# Designing a nanobody against sulfur reduction protein DsrE

The target is the sulfur reduction protein DsrE from Acholeplasmataceae; the sequence used may represent one domain of it.

Target sequence: MKVLFHIDEISKWSLLSANIKNILKENPSLSVSVVANAEAVDLFATQISLEKNVTYFVCNNALTSRKIDKTKLVSNIEITPSGVYKILLLQEEGYKYIKP

Starting nanobody (VHH): QVQLQESGGGLVQAGGSLRLSCAASGSTDGINYMGWYRQAPGKEREFVAGIFSDGLIVYADSVKGRFTISRDNDTVYLQMNSLKPEDTAVYYCAAYAIDLDNPDESYDYWGQGTQVTVSS

Computed backbone of the complex, before any changes:
């Protein structure tokens, strides 16, 4: 079973982290992905801690428009050209969409 | 429930400084994020700076190096230096809280806003 979390507000970071921990506690074999776009991409140029075994996609269009220095991004993320399009592609792959 | 009260807005010349305060009162134990947002006339509300309960701090790129967010208990401050006319907006304090009795539930709280006007 596959789940996709969408974050586009900075304030939801702690809720997102809690939701991921809770759903993996219910089912540890879930495939979990996160797509960040809009203002939430700023988080990935800070000292945040990523959840283990979760794939984080960060929207390049948002990084560029917000002028974020990509050399300051945390490790273990994937930059995707368009966050919205990545959400579409993941749903085509059978991911269930959740926005906290 | 949480109440937020902003203060410290006003009129200032370009290059000047202001310090905003946001005091949270009520059931504040569940607050895990407090932040500043601003809205200029005819524009969408935009993020300015935020601070999480674990000490993580995030800034909008447009204010990095000029604004500093800090926290003392349930009061959050925004020190705004080198102000520009583009910083003119109503500044809102927001808090994000988890329901301690039902942790899957969360609530957003907003202040009434404080006007910041930067004249050229």
């Amino acid at each position: 079973m596959k789940v996709l979390f969408h974050i586009d507000e900075i304030s939801k970071w702690s809720l997102l982290s809690a939701n991921i921990k809770n759903i993996l506690k219910e089912n540890p074999s879930l495939s979990v992905s996160v797509v960040a776009n809009a203002e939430a991409v700023d988080l990935f140029a800070t000292q945040i801690s990523l959840e283990k075994n979760v794939t984080y996609f960060v929207c390049n269009n948002a990084l560029t428009s917000r002028k974020i220095d990509k050399t300051k991004l945390v490790s273990n993320i994937e930059i995707t050209p368009s966050g919205v399009y990545k959400i579409l592609l993941l749903q085509e792959e059978g991911y269930k969409y959740i926005k906290p | 429930q949480v109440q937020l009260q902003e203060s410290g807005g006003g009129l200032v010349q370009a290059g000047g400084s202001l310090r905003l305060s946001c005091a949270a009162s009520g059931s504040t134990d569940g607050i895990n994020y407090m932040g500043w947002y601003r809205q200029a006339p005819g524009k969408e509300r935009e993020f300015v700076a935020g601070i999480f309960s674990d000490g993580l701090i995030v800034y909008a790129d447009s204010v990095k190096g000029r604004f500093t967010i800090s926290r003392d208990n349930d009061t959050v401050y925004l020190q705004m230096n080198s102000l520009k006319p583009e910083d003119t907006a109503v500044y809102y304090c927001a808090a994000y809280a988890i329901d301690l009795d039902n942790p899957d539930e969360s609530y957003d709280y907003w202040g009434q806003g404080t006007q910041v006007t930067v004249s050229s």

The site is largely helical. It combines the target's hydrophobic I10, W13, L15, L43 and loop residue I48 with polar S11, S14, N19 and N22, and charged E9, K12 and E39. Numbering is sequential along each chain, without an antibody scheme.

Initially, the binder's Y33 (CDR1) rests against S11 and its framework F47 against I10. In CDR2, F52, L56 and V58 cover the target's I10, W13, L43 and T46 to I48, while Y96 (CDR3) meets K12 and L15.

All structures and effects on binding are computational judgments, not measurements. Each variant is built on and compared with the incumbent, the best design so far.

## 1. Y33→S and Y96→Q

This pair is predicted to diminish binding sharply. The binder's Y33 lies against target S11, and Y96 against K12 and L15; with both rings replaced by smaller polar groups, no reliable complex emerges. Lost surface is a plausible cause, and the starting design stays.

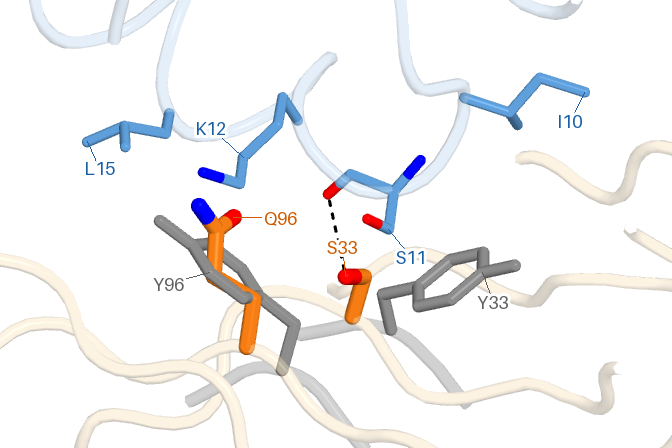
Y96→Q and Y33→S near target I10, S11, K12 and L15, with old side chains gray, new ones orange and target residues blue. Throughout, dashed lines are the polar contacts of just the one model drawn; some don't hold up in repeat predictions, and the text doesn't count them.

## 2. F52→W and D104→N

The variant ranks far worse and cannot be placed with confidence. The binder's F52 nestles among target I10, W13 and L43, whereas D104 in CDR3 only grazes N22. Tryptophan may be too bulky for that hydrophobic patch, though the lost charge could also matter.

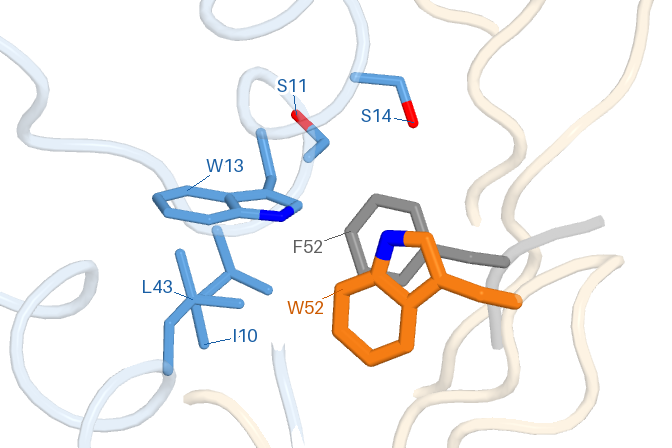
F52→W beside target I10, W13 and L43.

## 3. N102→D and D108→K

These CDR3 substitutions are expected to enhance affinity. The binder's D108 only brushes target K12, but K108 forms a salt bridge with target E9. Position 102 has no steady contact either way, so the new charge pair is the likelier explanation. Both substitutions enter the incumbent.

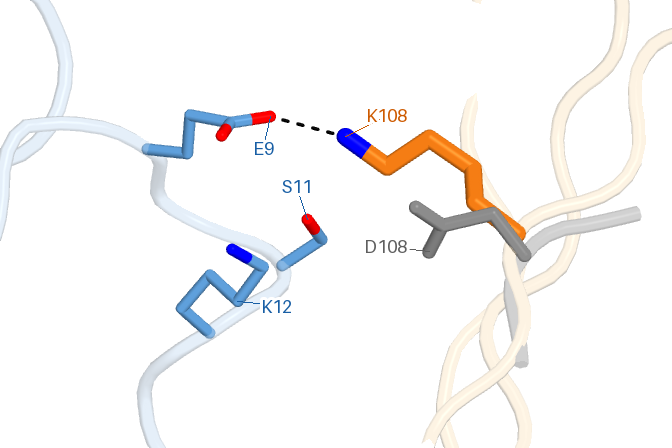
D108→K beside target E9, S11 and K12.

## 4. L56→F and D101→V

The modelled interaction gets much weaker, and the binding mode becomes uncertain. In the incumbent, L56 leans on target I48, while D101 in CDR3 has no lasting contact. A rigid ring may fit that target loop poorly, although valine could instead disturb CDR3.

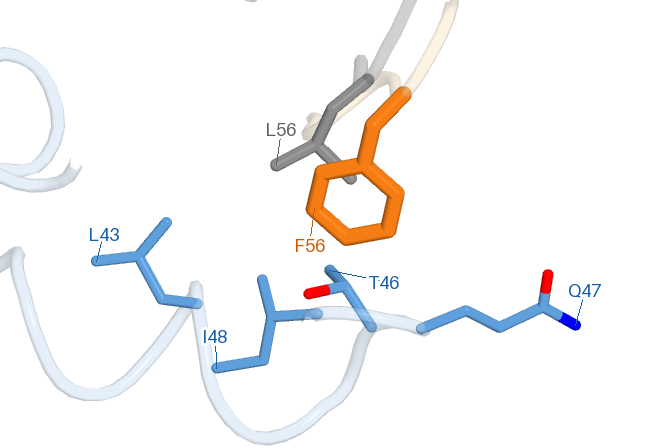
L56→F beside target T46, Q47 and I48.

## 5. F52→M and D101→Y

This variant is predicted to bind far more weakly. The binder's F52 touches target I10 and W13, but methionine keeps only W13, suggesting that a flexible chain covers the patch less well than a flat ring. Y101 finds no steady partner, and a new hydrogen bond from binder Y96 to target K12 does not compensate.

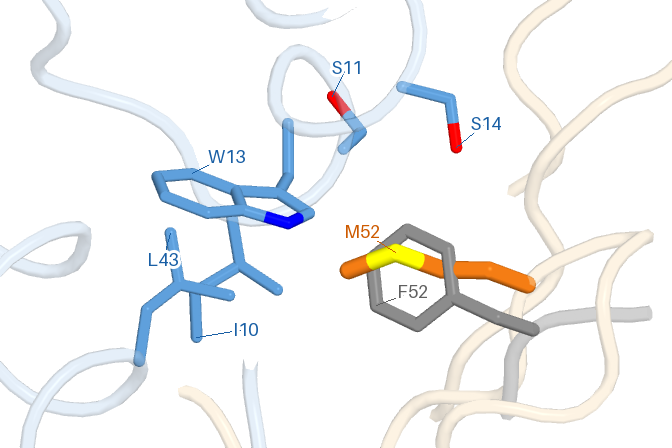
F52→M near target I10, W13 and L43.

## 6. Y33→S and V58→F

The pair ranks far below the incumbent and yields no trustworthy pose. The binder's Y33 had covered target I10 and S11, with V58 tucked against I10, D42 and T46. Shrinking one neighbor of I10 while enlarging another may spoil the fit around it.

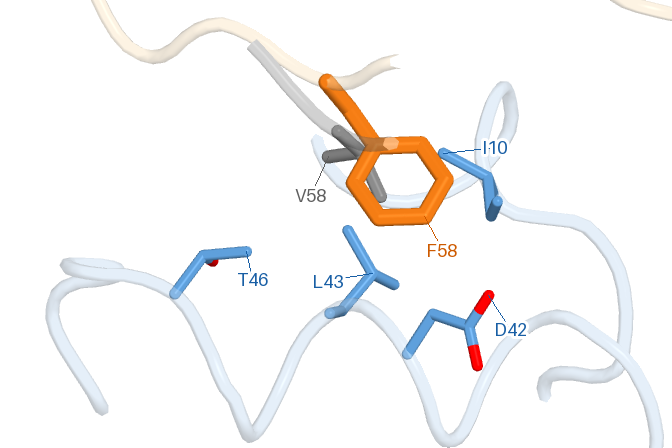
V58→F among target I10, D42, L43 and T46.

## 7. F52→L and L56→Y

A large reduction in affinity is expected, and the placement is again unreliable. Leucine removes the binder ring that meets target I10 and W13, while tyrosine puts a larger, more polar group where L56 meets I48. Either could upset the seating of CDR2.

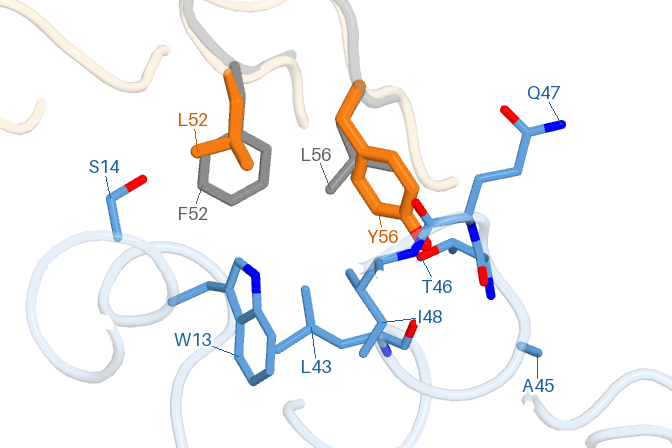
F52→L and L56→Y laid onto the earlier design's pose, near target W13, L43, Q47 and I48.

## 8. Y33→L and Y96→S

Together these are predicted to diminish binding. The binder's L33 preserves contact with target I10 and S11, and S96 exchanges tyrosine's packing against S11 and K12 for a hydrogen bond to the S11 backbone. Binder Y37 gains a hydrogen bond to target E39, but binder I98 leaves L15. The polar gains may not repay the lost hydrophobic contact.

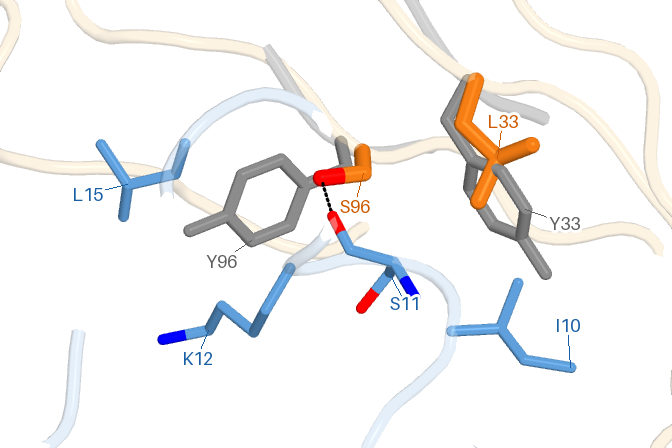
Y33→L and Y96→S near target I10, S11, K12 and L15.

## 9. Y33→F and F52→M

The variant ranks worse. The binder's M52 holds both target I10 and W13 this time, but F33 retains only S11. Elsewhere, binder N32 reaches target S14 and Y37 hydrogen-bonds to E39, while V58 loses D42 and I98 loses L15. These scattered changes suggest a less favorable seating.

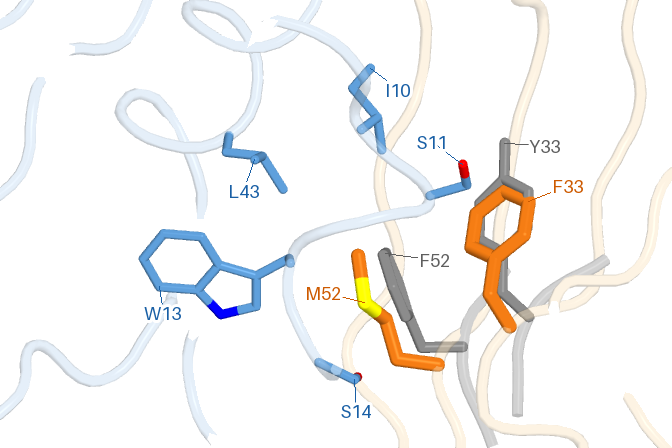
F52→M and Y33→F near target I10, S11 and W13.

## 10. Y96→N and D101→E

The modelled interaction gets stronger. The binder's N96 only skims target S11 and K12, where tyrosine had packed, and E101 has no steady contact. The gains lie elsewhere: binder N32 meets target S14, D104 hydrogen-bonds to N22, and S106 settles against L15. A smaller residue at 96 may let the loops settle, although serine and glutamine brought no gain in their pairings. Both substitutions are carried forward.

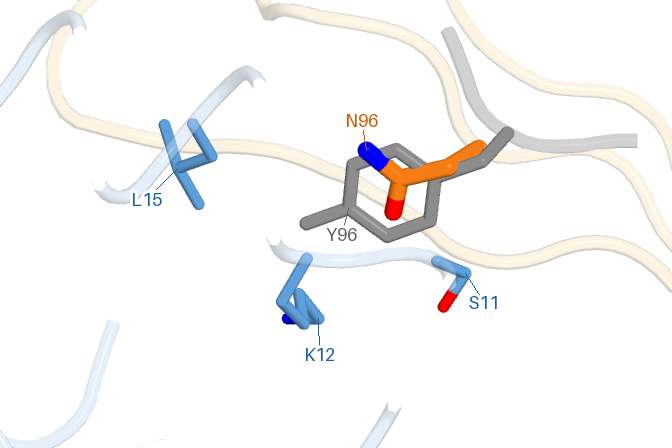
Y96→N beside target S11, K12 and L15.

## 11. Y33→N and F52→H

Predicted binding falls steeply, with no dependable arrangement of the complex. Asparagine replaces the binder ring over target S11, and histidine brings polar nitrogens to where F52 meets I10, W13 and L43. Those hydrophobic side chains probably offer histidine little in return for shedding water.

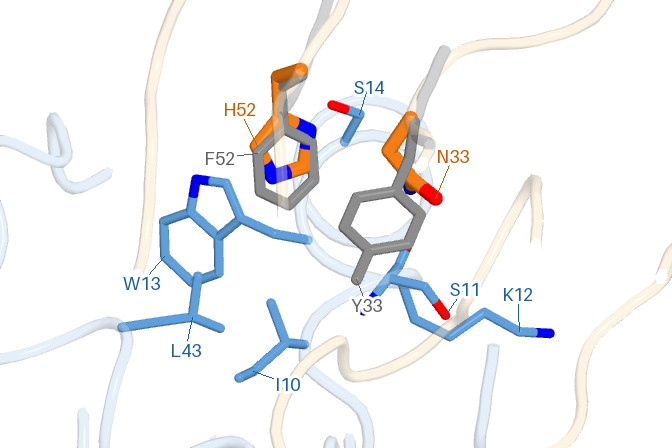
F52→H and Y33→N laid onto the earlier design's pose, near target I10, S11, W13 and L43.

## 12. V58→M and D104→S

This variant is expected to bind much more weakly. The binder's M58 keeps valine's contacts and adds target L43, but F52 loses L43 and L56 loses I48, as though the longer chain displaces its neighbors. Meanwhile, D104's hydrogen bonds to target N19 and N22 give way to faint serine contacts with L15 and N19. Either substitution could account for the drop.

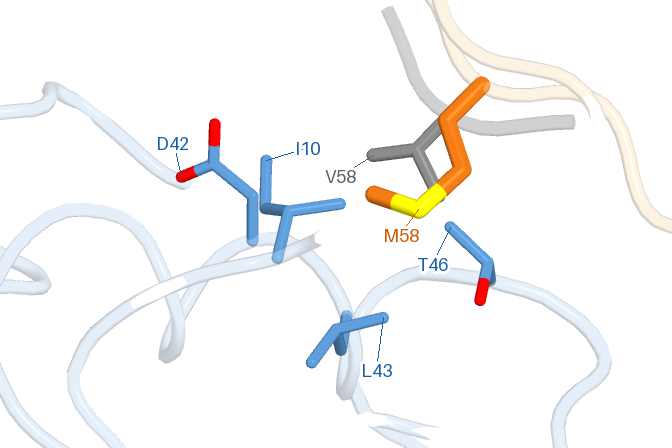
V58→M among target I10, D42, L43 and T46.

## 13. Y33→N and E105→H

Affinity is expected to decline. The binder's N33 stays against target S11 and hydrogen-bonds to its backbone, as N96 now does, while Y37 bonds to target E39. H105, like the glutamate, only grazes L15. Binder F52 loses target L43, which may outweigh the added hydrogen bonds. Since N33 permits a pose here, histidine at 52 looks the likelier disruption in variant 11.

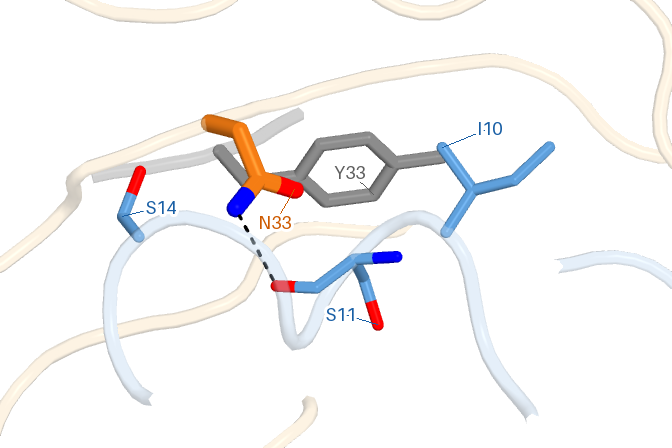
Y33→N beside target I10, S11 and S14.

## 14. F52→Y and L56→F

The pair ranks far worse, and no convincing complex forms. Tyrosine adds a hydroxyl where the binder's F52 meets target I10, W13 and L43, and phenylalanine replaces the leucine against I48. Variant 4 also carried F56 and lost its pose, so the hydroxyl cannot be singled out.

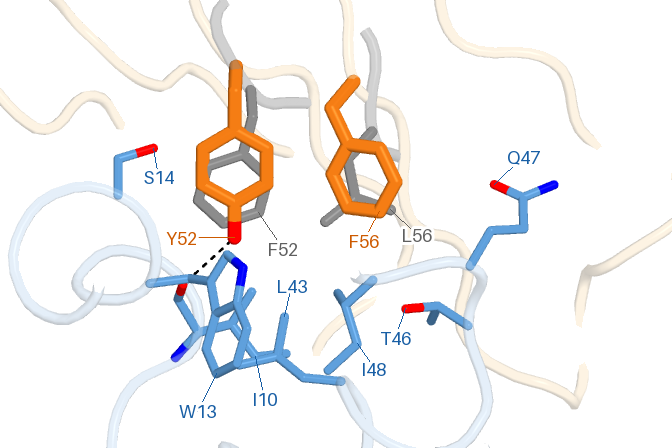
F52→Y and L56→F near target I10, W13, L43 and I48.

## 15. N32→D and K108→D

These substitutions are predicted to boost binding. In CDR1, D32 turns a simple contact with target S14 into a hydrogen bond, and binder Y33 regains I10. Restoring D108 gives up the salt bridge to target E9 and a hydrogen bond to S11, but forms a salt bridge with K12, despite the like charge of E9 nearby. With both charges available on the target, position 108 can apparently pair either way, and D32 may supply the gain. This becomes the incumbent.

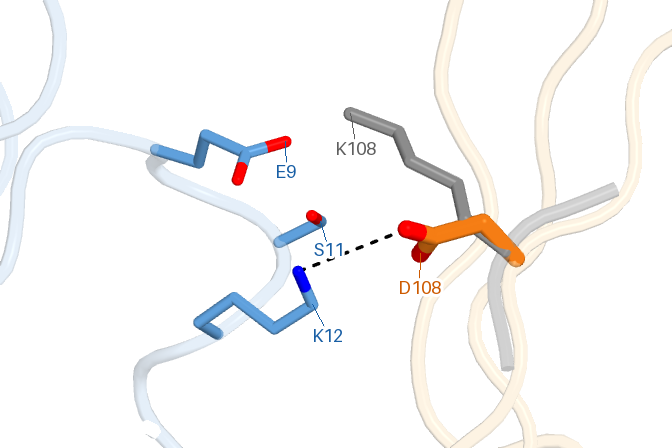
K108→D beside target E9, S11 and K12.

## 16. F52→M and S106→V

The modelled interaction weakens greatly. The binder's M52 retains target W13 but loses I10 and L43, while V106 touches L15 as serine did. Binder Y33 also leaves I10, and I98 leaves L15. Easing D108 away from target E9 apparently cannot offset this loss of hydrophobic contact.

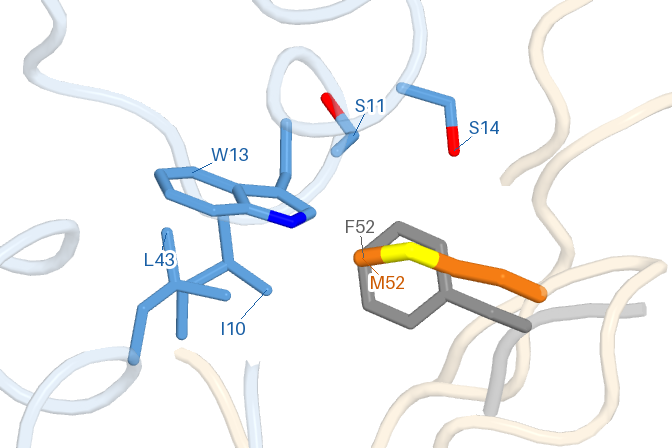
F52→M near target I10, W13 and L43.

## 17. Y33→F and D104→E

Predicted binding is essentially unchanged. The binder's F33 keeps target S11 but loses I10. E104 preserves the hydrogen bond to N22 and merely rests against N19. Binder Y37 gains packing and a hydrogen bond with target E39, and F52 reaches S11. Gains and losses seem to balance, and the incumbent stays.

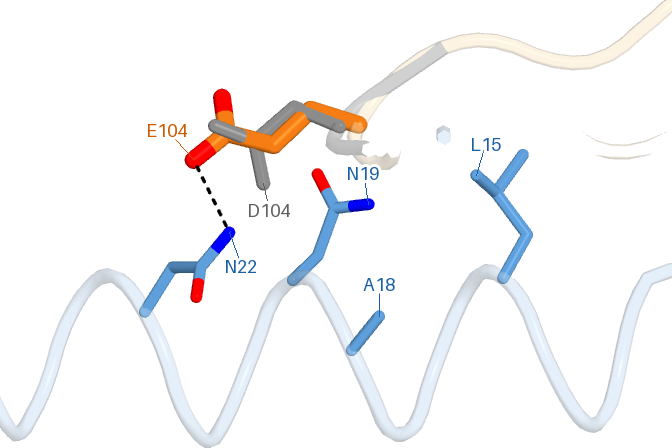
D104→E beside target L15, A18, N19 and N22.

## 18. I98→Y and S106→F

The variant is predicted to bind far more weakly. The binder's F106 spans target K12 and L15, but Y98 scarcely reaches L15, where isoleucine had packed. Binder F52 and N96 gain contacts with target S11, yet Y33 loses I10, F52 loses L43, and D104 loses its hydrogen bond to N19. The added rings may crowd L15 and shift the binder.

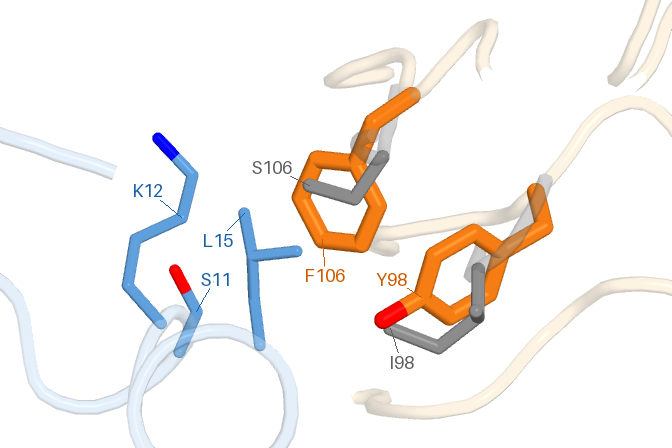
S106→F and I98→Y near target S11, K12 and L15.

## The best design and what the target favors

Variant 15 is the best overall, ranking far better than the start with a confidently modelled interface. It carries N32→D, Y96→N, D101→E and N102→D, with position 108 back at aspartate.

Final nanobody: QVQLQESGGGLVQAGGSLRLSCAASGSTDGIDYMGWYRQAPGKEREFVAGIFSDGLIVYADSVKGRFTISRDNDTVYLQMNSLKPEDTAVYYCAANAIDLEDPDESYDYWGQGTQVTVSS

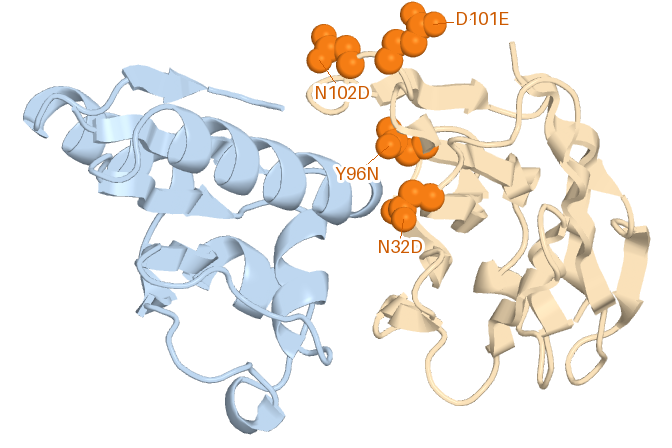
The final complex, with the target pale blue, the binder pale orange and side chains that differ from the start as orange spheres.

Because substitutions came in pairs, individual preferences remain inferences. The predictions favor a hydrophobic center with closely fitted shapes: binder F52 against target I10, W13 and L43, with F47 and compact V58 also around I10, and L56 against Q47 and I48. Every variant altering 52, 56 or 58 ranks worse. Position 33 appears to prefer an aromatic ring over target S11, and binder I98 and small S106 suit L15.

Around this center, the predictions favor acidic binder side chains with specific target partners: D32 with S14, aspartate or perhaps glutamate at 104 with N19 and N22, and D108 with K12, though lysine there can pair with E9. Asparagine at 96 and acids at 101 and 102 accompany gains that their own contacts do not explain.

The predictions disfavor replacing F52, enlarging 56 or 58, shrinking 33, crowding target L15 with rings, and adding hydrogen bonds at the expense of packing around I10, L15 and L43.